Reshaping a nanobody against a Nakamurella universal stress protein

The target is a nucleotide-binding universal stress protein of the UspA family, from Nakamurella.

Target sequence: MNDPRTDVGQILVAVDGSPASLEALRHAHRMATLLGDELVAVTAWQPFRRLVLPPPTAHPQEAAEQLLAASVIEAFRGQVTPLVRTMVVEGDPADCLVKLSRDADLLVVGSRGHSGLAGAVLGSVSAHCAAHAHCSVLVVHAPPGAAAAEDAEAAVESPDPAERIVVTY

Starting nanobody, numbered sequentially rather than by an antibody scheme: EVQLVESGGGLVQTGDSLRLSCAASGSSSSILFAAWFRQAPGKQRELVARVLPFDKTRYADFAKVRFTISRDTAKQTVYLQMSSLRPEDTAVYYCAVFIGLNLYWGQGTQVTVSS

Modelled complex:
Amino acid sequence: MNDPRTDVGQILVAVDGSPASLEALRHAHRMATLLGDELVAVTAWQPFRRLVLPPPTAHPQEAAEQLLAASVIEAFRGQVTPLVRTMVVEGDPADCLVKLSRDADLLVVGSRGHSGLAGAVLGSVSAHCAAHAHCSVLVVHAPPGAAAAEDAEAAVESPDPAERIVVTY
Amino acid sequence: EVQLVESGGGLVQTGDSLRLSCAASGSSSSILFAAWFRQAPGKQRELVARVLPFDKTRYADFAKVRFTISRDTAKQTVYLQMSSLRPEDTAVYYCAVFIGLNLYWGQGTQVTVSS
Repeated sequence: MNDPRTDVGQILVAVDGSPASLEALRHAHRMATLLGDELVAVTAWQPFRRLVLPPPTAHPQEAAEQLLAASVIEAFRGQVTPLVRTMVVEGDPADCLVKLSRDADLLVVGSRGHSGLAGAVLGSVSAHCAAHAHCSVLVVHAPPGAAAAEDAEAAVESPDPAERIVVTY
Repeated sequence: EVQLVESGGGLVQTGDSLRLSCAASGSSSSILFAAWFRQAPGKQRELVARVLPFDKTRYADFAKVRFTISRDTAKQTVYLQMSSLRPEDTAVYYCAVFIGLNLYWGQGTQVTVSS
């Protein structure tokens, strides 16, 4: 049921189960709750890209749904698990997030994903979103064992409007 | 330490205007999001307006016509211009800002609108 308030914004958060994406989900929830915005957590899935033997027992979509559900539980462990609108989408994660960003006020992503390259400041998905999203992008680092907190740097690299912001923690 | 100072409140008459200010100090980072909330005696704190990156704004229904949120990034200051004030707008007004991923609250400024 819709909130009787009008002018509700949307915050979109990308979740792949990585520590950075879980931290992104926590921050996105905090912001959405304060601002009265709708929070949408999204996980992209792809059909099998190569032959896997023996075949996985779960369809990739079902695996993504399970990962997203488990990620919400893990992100809010020790708290009452909040109601978060979840969705899974078929396709390349970076492209899907850029498309979905057209309807969002903010896209929140982890700095690196499940398979992020060691030594890189940003993983490929977050970098692509920062360059191409249709709304502001907040990039979140994992806090446990993470590098020291960093200043937001996005405004230095992109102009207003339609620009993209990369903000790190 | 980041500190927020609200100002511009006071006692006014129905129909008057006021401009609230919220100045942030103590951080080298810019304000990412900012919002104004209000809390009348005996009521829950409620969102009035917020400004998102690149000056996108959103408002509560009661504020949509009469109030305008804005910010001056160079001064790290957020404003709430209130017009056509009514007695039901009487409340303590608080600003809240995100600098990076951290949320900060001001101490509040009282607005009292008499009939």

Every structure and outcome here is a computer prediction, and no binding was measured.

What happens when F33W and L103W put two tryptophans into the nanobody? Phe33, in CDR1, rests against the target's Met31, Leu35 and Leu106, while Leu103, in CDR3, touches its Leu34.

Result: a large predicted loss. No reliable binding pose emerges. The bulkier rings may not fit, but the paired swaps leave the responsibility unclear.

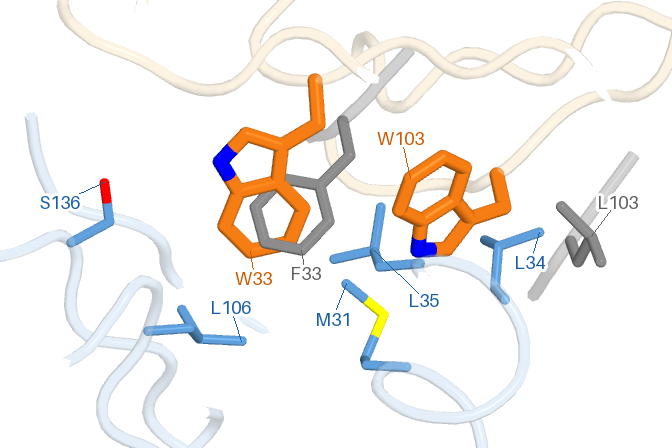
F33W and L103W near the target's Met31, Leu34, Leu35 and Leu106, with old side chains gray, new ones orange and target residues blue. Dashes in these pictures mark polar contacts in a single prediction; a bond that most other predictions lack is treated as absent in the text.

How does F33Y fare, adding only a hydroxyl to that same ring?

Result: predicted affinity falls sharply, again without a trustworthy pose. The pocket formed by the target's Met31, Leu35 and Leu106 probably offers neither extra room nor a hydrogen-bonding partner.

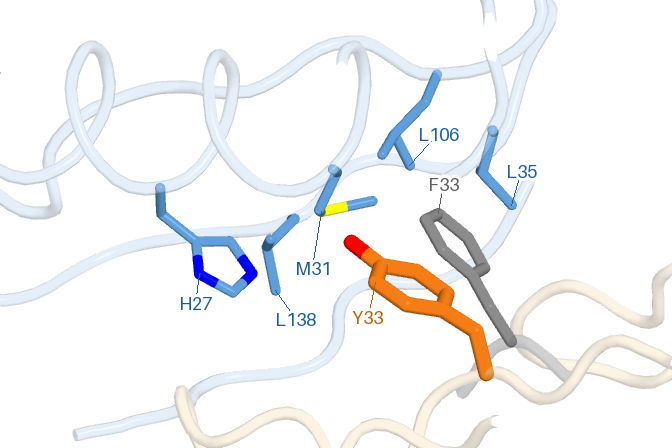
F33Y beside the target's Met31, Leu35 and Leu106.

What does P53V do in CDR2, where proline lies against the target's Ser136?

Result: the variant comes out behind in the prediction. Valine only grazes Ser136, the nanobody shifts, and its Phe33 loses the target's Leu35. Proline's rigid ring may help hold the loop in place.

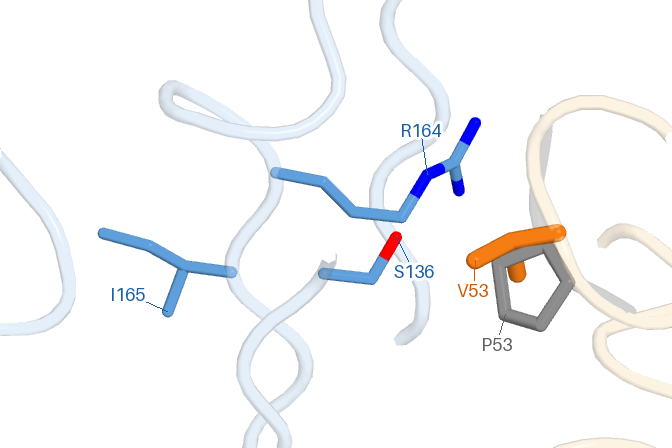
P53V with the target's Ser136, Arg164 and Ile165.

And P53I together with F54D? The first swap replaces the same proline, and the second a CDR2 phenylalanine with no lasting target contact.

Result: predicted affinity holds about level, so the incumbent, the best design so far, stays. Ile53 meets the target's Val167 and Asp54 hydrogen-bonds to its Ser136. However, the pose moves and the nanobody's Phe33 and Leu47 both leave the target's Leu35, perhaps cancelling any benefit.

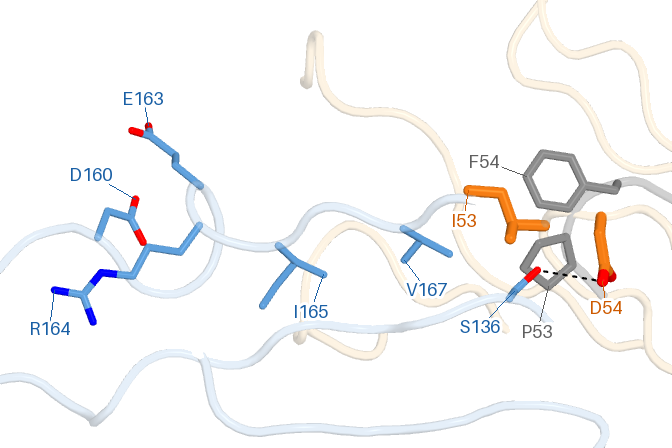
P53I and F54D near the target's Ser136, Arg164 and Val167.

What comes of pairing R58Q with F98L? Arg58, in CDR2, lies along the target's Asp7, Val8 and Gly9 and forms salt bridges with Asp7 and Asp105. Phe98, in CDR3, covers the target's Met31 and Leu34.

Result: the variant falls far behind in the prediction and has no dependable pose. Losing the positive charge, shrinking the hydrophobic side chain, or both could be responsible.

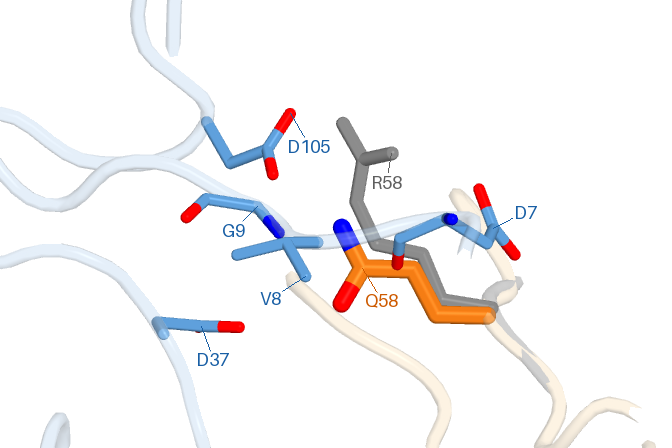
R58Q, with the variant overlaid on the earlier design's pose, near the target's Asp7, Asp37 and Asp105.

Does side-chain branching matter in L101I? This CDR3 leucine touches the target's His27, Leu138 and Val140.

Result: no real predicted change, and the swap is set aside. Isoleucine keeps His27 and Leu138, drops Val140, and hydrogen-bonds through its backbone to the target's Arg30. Either hydrophobic shape seems to serve.

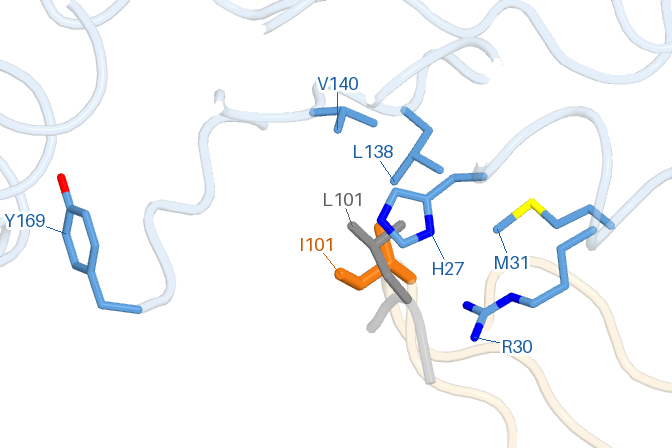
L101I among the target's His27, Arg30, Leu138 and Val140.

What about two methionines in CDR2, L52M and F54M? Leu52 touches only the target's Asp105, and Phe54 has no regular partner.

Result: a predicted gain, making this variant the incumbent. Met52 reaches the target's Ile11 and Leu106 as well as Asp105, and Met54 settles against its Cys135. The nanobody's Arg58 trades its Asp105 salt bridge for one with Asp37 and hydrogen-bonds to the target's backbone at Leu35 and Gly36. The flexible methionines plausibly bury more hydrophobic surface, though their contributions cannot be separated.

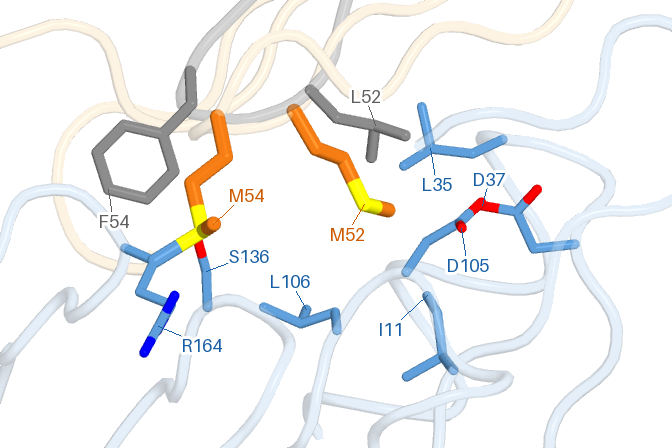
L52M and F54M near the target's Ile11, Asp105, Leu106 and Ser136.

With both methionines in place, how does P53F play out? The proline still sits against the target's Ser136.

Result: predicted affinity falls. Phenylalanine contacts the target's Thr168 instead, and the nanobody shifts, picking up contacts with the target's Arg5 and Thr6. As with valine, losing proline's constraint may outweigh anything the replacement offers.

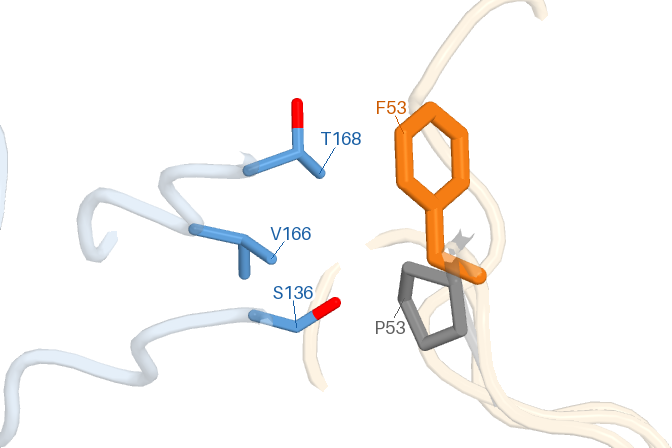
P53F with the target's Ser136, Val166 and Thr168.

What is the effect of R58N? In the incumbent, Arg58 touches the target's Val8, pairs with Asp37 and bonds to the backbone of Leu35 and Gly36.

Result: a steep predicted loss, with no credible pose. Short, neutral asparagine probably cannot replace arginine's reach and charge. The same deficit could explain the R58Q variant, leaving the effect of F98L unknown.

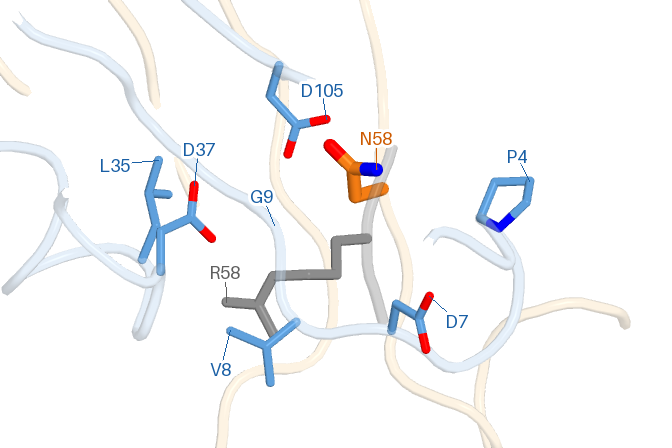
R58N near the target's Val8, Leu35, Asp37 and Asp105.

Where does L101S lead? Leu101 now leans on the target's His27 and Leu138, with a hydrogen bond from its own backbone to Arg30.

Result: the variant comes out behind in the prediction. Serine merely brushes His27. Since isoleucine was tolerated, the position appears to need hydrophobic bulk more than one exact shape.

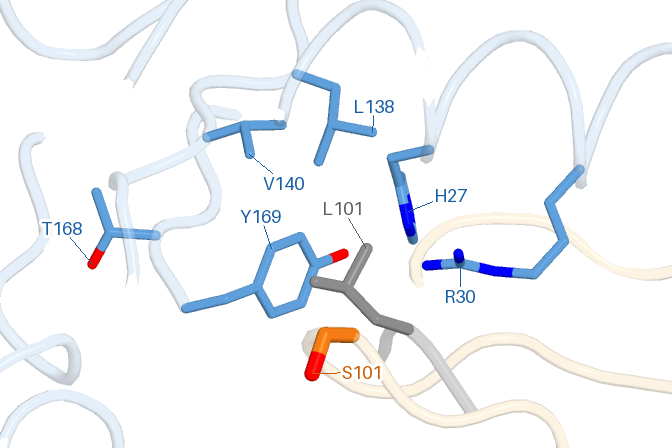
L101S near the target's His27, Arg30, Leu138 and Val140.

Does G100L make a difference, giving a side chain to a CDR3 glycine with no consistent target contact?

Result: the prediction is essentially unchanged, and glycine stays. Leucine finds no stable partner either, so its extra surface apparently goes unused.

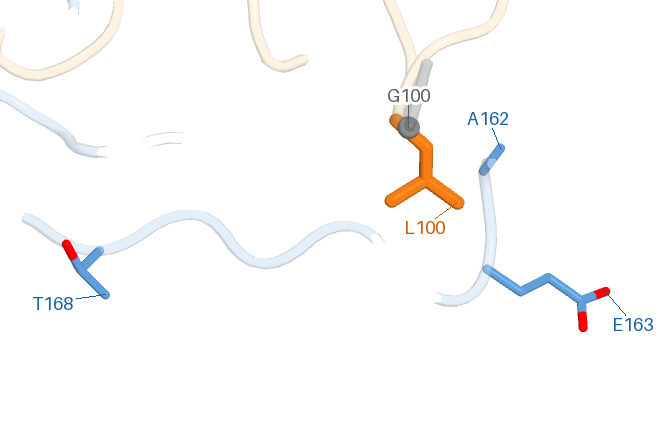
G100L with the target's Ala162, Glu163 and Thr168.

What about a positive charge next, through N102R? Asn102, also in CDR3, has no persistent contact with the target.

Result: a predicted draw, so the incumbent stands. Arginine forms no lasting contact, and new touches elsewhere, including the nanobody's Pro53 on the target's Val167, bring no clear benefit.

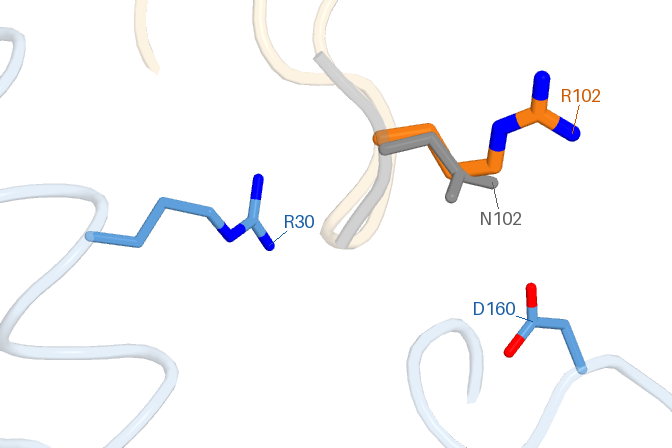
N102R with the target's Arg30 and Asp160.

How does an aromatic ring behave in M52F? Met52 lies against the target's Ile11, Asp105 and Leu106.

Result: predicted affinity rises, and this variant becomes the incumbent. Phe52 keeps all three contacts and adds the target's Met31 and Leu35. The nanobody's framework residues Phe37 and Leu47 also meet Leu35, and its Met54 reaches the target's His134. The broad ring likely fills the hydrophobic pocket more completely.

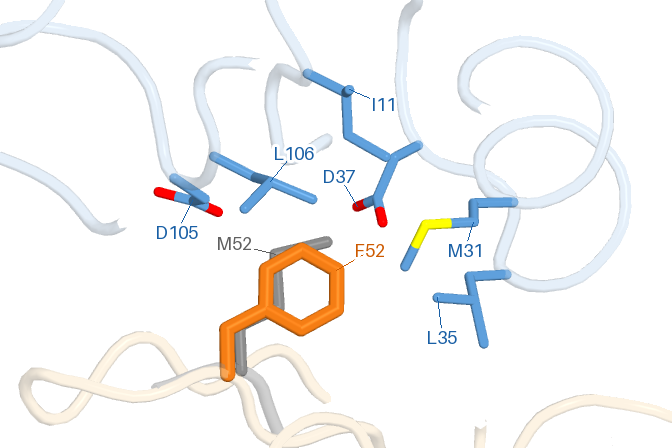
M52F among the target's Ile11, Met31, Leu35, Asp105 and Leu106.

What does L103I change, where leucine rests on the target's Leu34?

Result: predicted affinity stays about the same, and leucine is retained. Isoleucine holds Leu34 and adds the target's Arg30, while the nanobody's Phe98 exchanges the target's His27 for Leu35. This looks like an even trade.

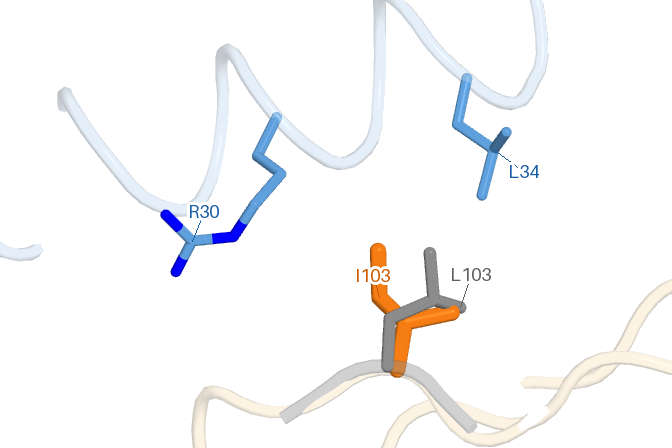
L103I beside the target's Arg30 and Leu34.

How does P53I do by itself, now next to Phe52? It again replaces the proline touching the target's Ser136.

Result: a predicted loss. Isoleucine only skims the target's Ser136 and Val166, and the pose shifts. The nanobody's Phe33 trades the target's Leu106 for Leu34 and Leu35, while its Phe37 and Leu47 lose Leu35. The earlier level outcome with Ile53 may have depended on its different neighbors, including Asp54.

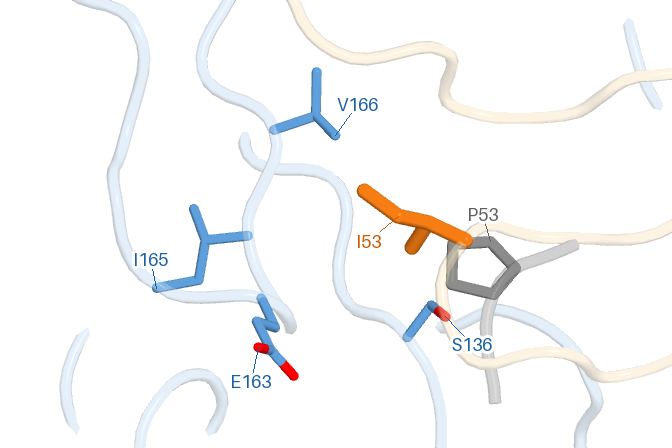
P53I near the target's Ser136, Ile165 and Val166.

And P53I combined with L103I, replacing the residues that touch the target's Ser136 and Leu34, respectively?

Result: this variant trails the incumbent in the prediction. Ile103 keeps Leu34, while Ile53 touches the target's Ser136, Thr168 and Tyr169 and hydrogen-bonds to Ser136 through its own backbone. The nanobody's Phe37 again loses the target's Leu35, but the contacts do not clearly explain the drop. The single swaps point to P53I as the likelier cause.

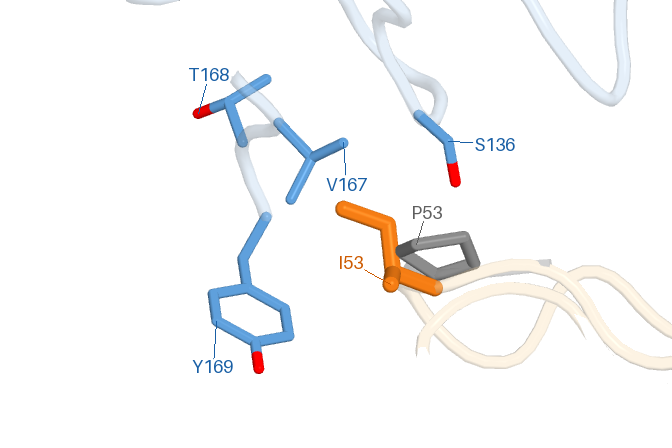
P53I, with the old binder overlaid on the new pose, near the target's Ser136, Thr168 and Tyr169.

The best design overall is the M52F variant, which differs from the start by L52F and F54M. It shows a large predicted gain over the starting nanobody and has a confidently modelled interface.

Final sequence: EVQLVESGGGLVQTGDSLRLSCAASGSSSSILFAAWFRQAPGKQRELVARVFPMDKTRYADFAKVRFTISRDTAKQTVYLQMSSLRPEDTAVYYCAVFIGLNLYWGQGTQVTVSS

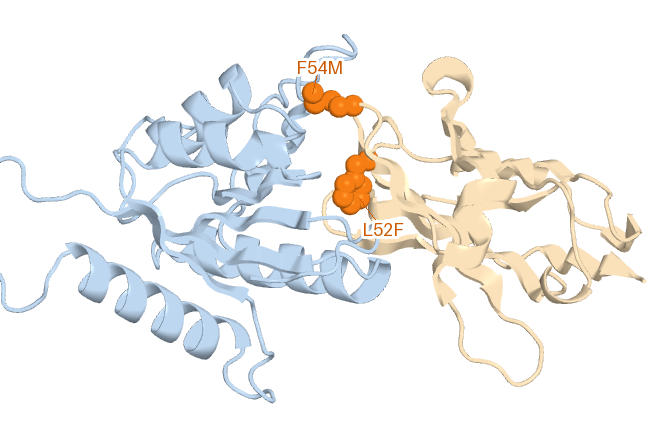
The whole final complex, with the target pale blue, the nanobody pale orange and the changed side chains as orange spheres.

The predictions favor a binder that covers the target's helical Met31, Leu34 and Leu35, and the adjoining Ile11 and Leu106, with well-fitted hydrophobic side chains. On the nanobody, that means phenylalanine at 33 and 52, supported by Phe98 and the framework's Phe37, Leu47 and Trp105. Leucine or isoleucine suits 101 and 103. Met54 lies against the target's His134 and Cys135, though its own contribution was never isolated.

Beside this patch, the target's Asp7, Asp37 and Asp105 pair with the nanobody's Arg50, Arg58 and Lys64, and the predictions strongly favor keeping the long, positive side chain at 58. They also favor proline at 53, where no replacement came out ahead. The swaps to avoid are a larger or more polar ring at 33, a neutral amide at 58 and a small polar residue at 101, while the larger side chains tried at 100 and 102 bring no predicted benefit.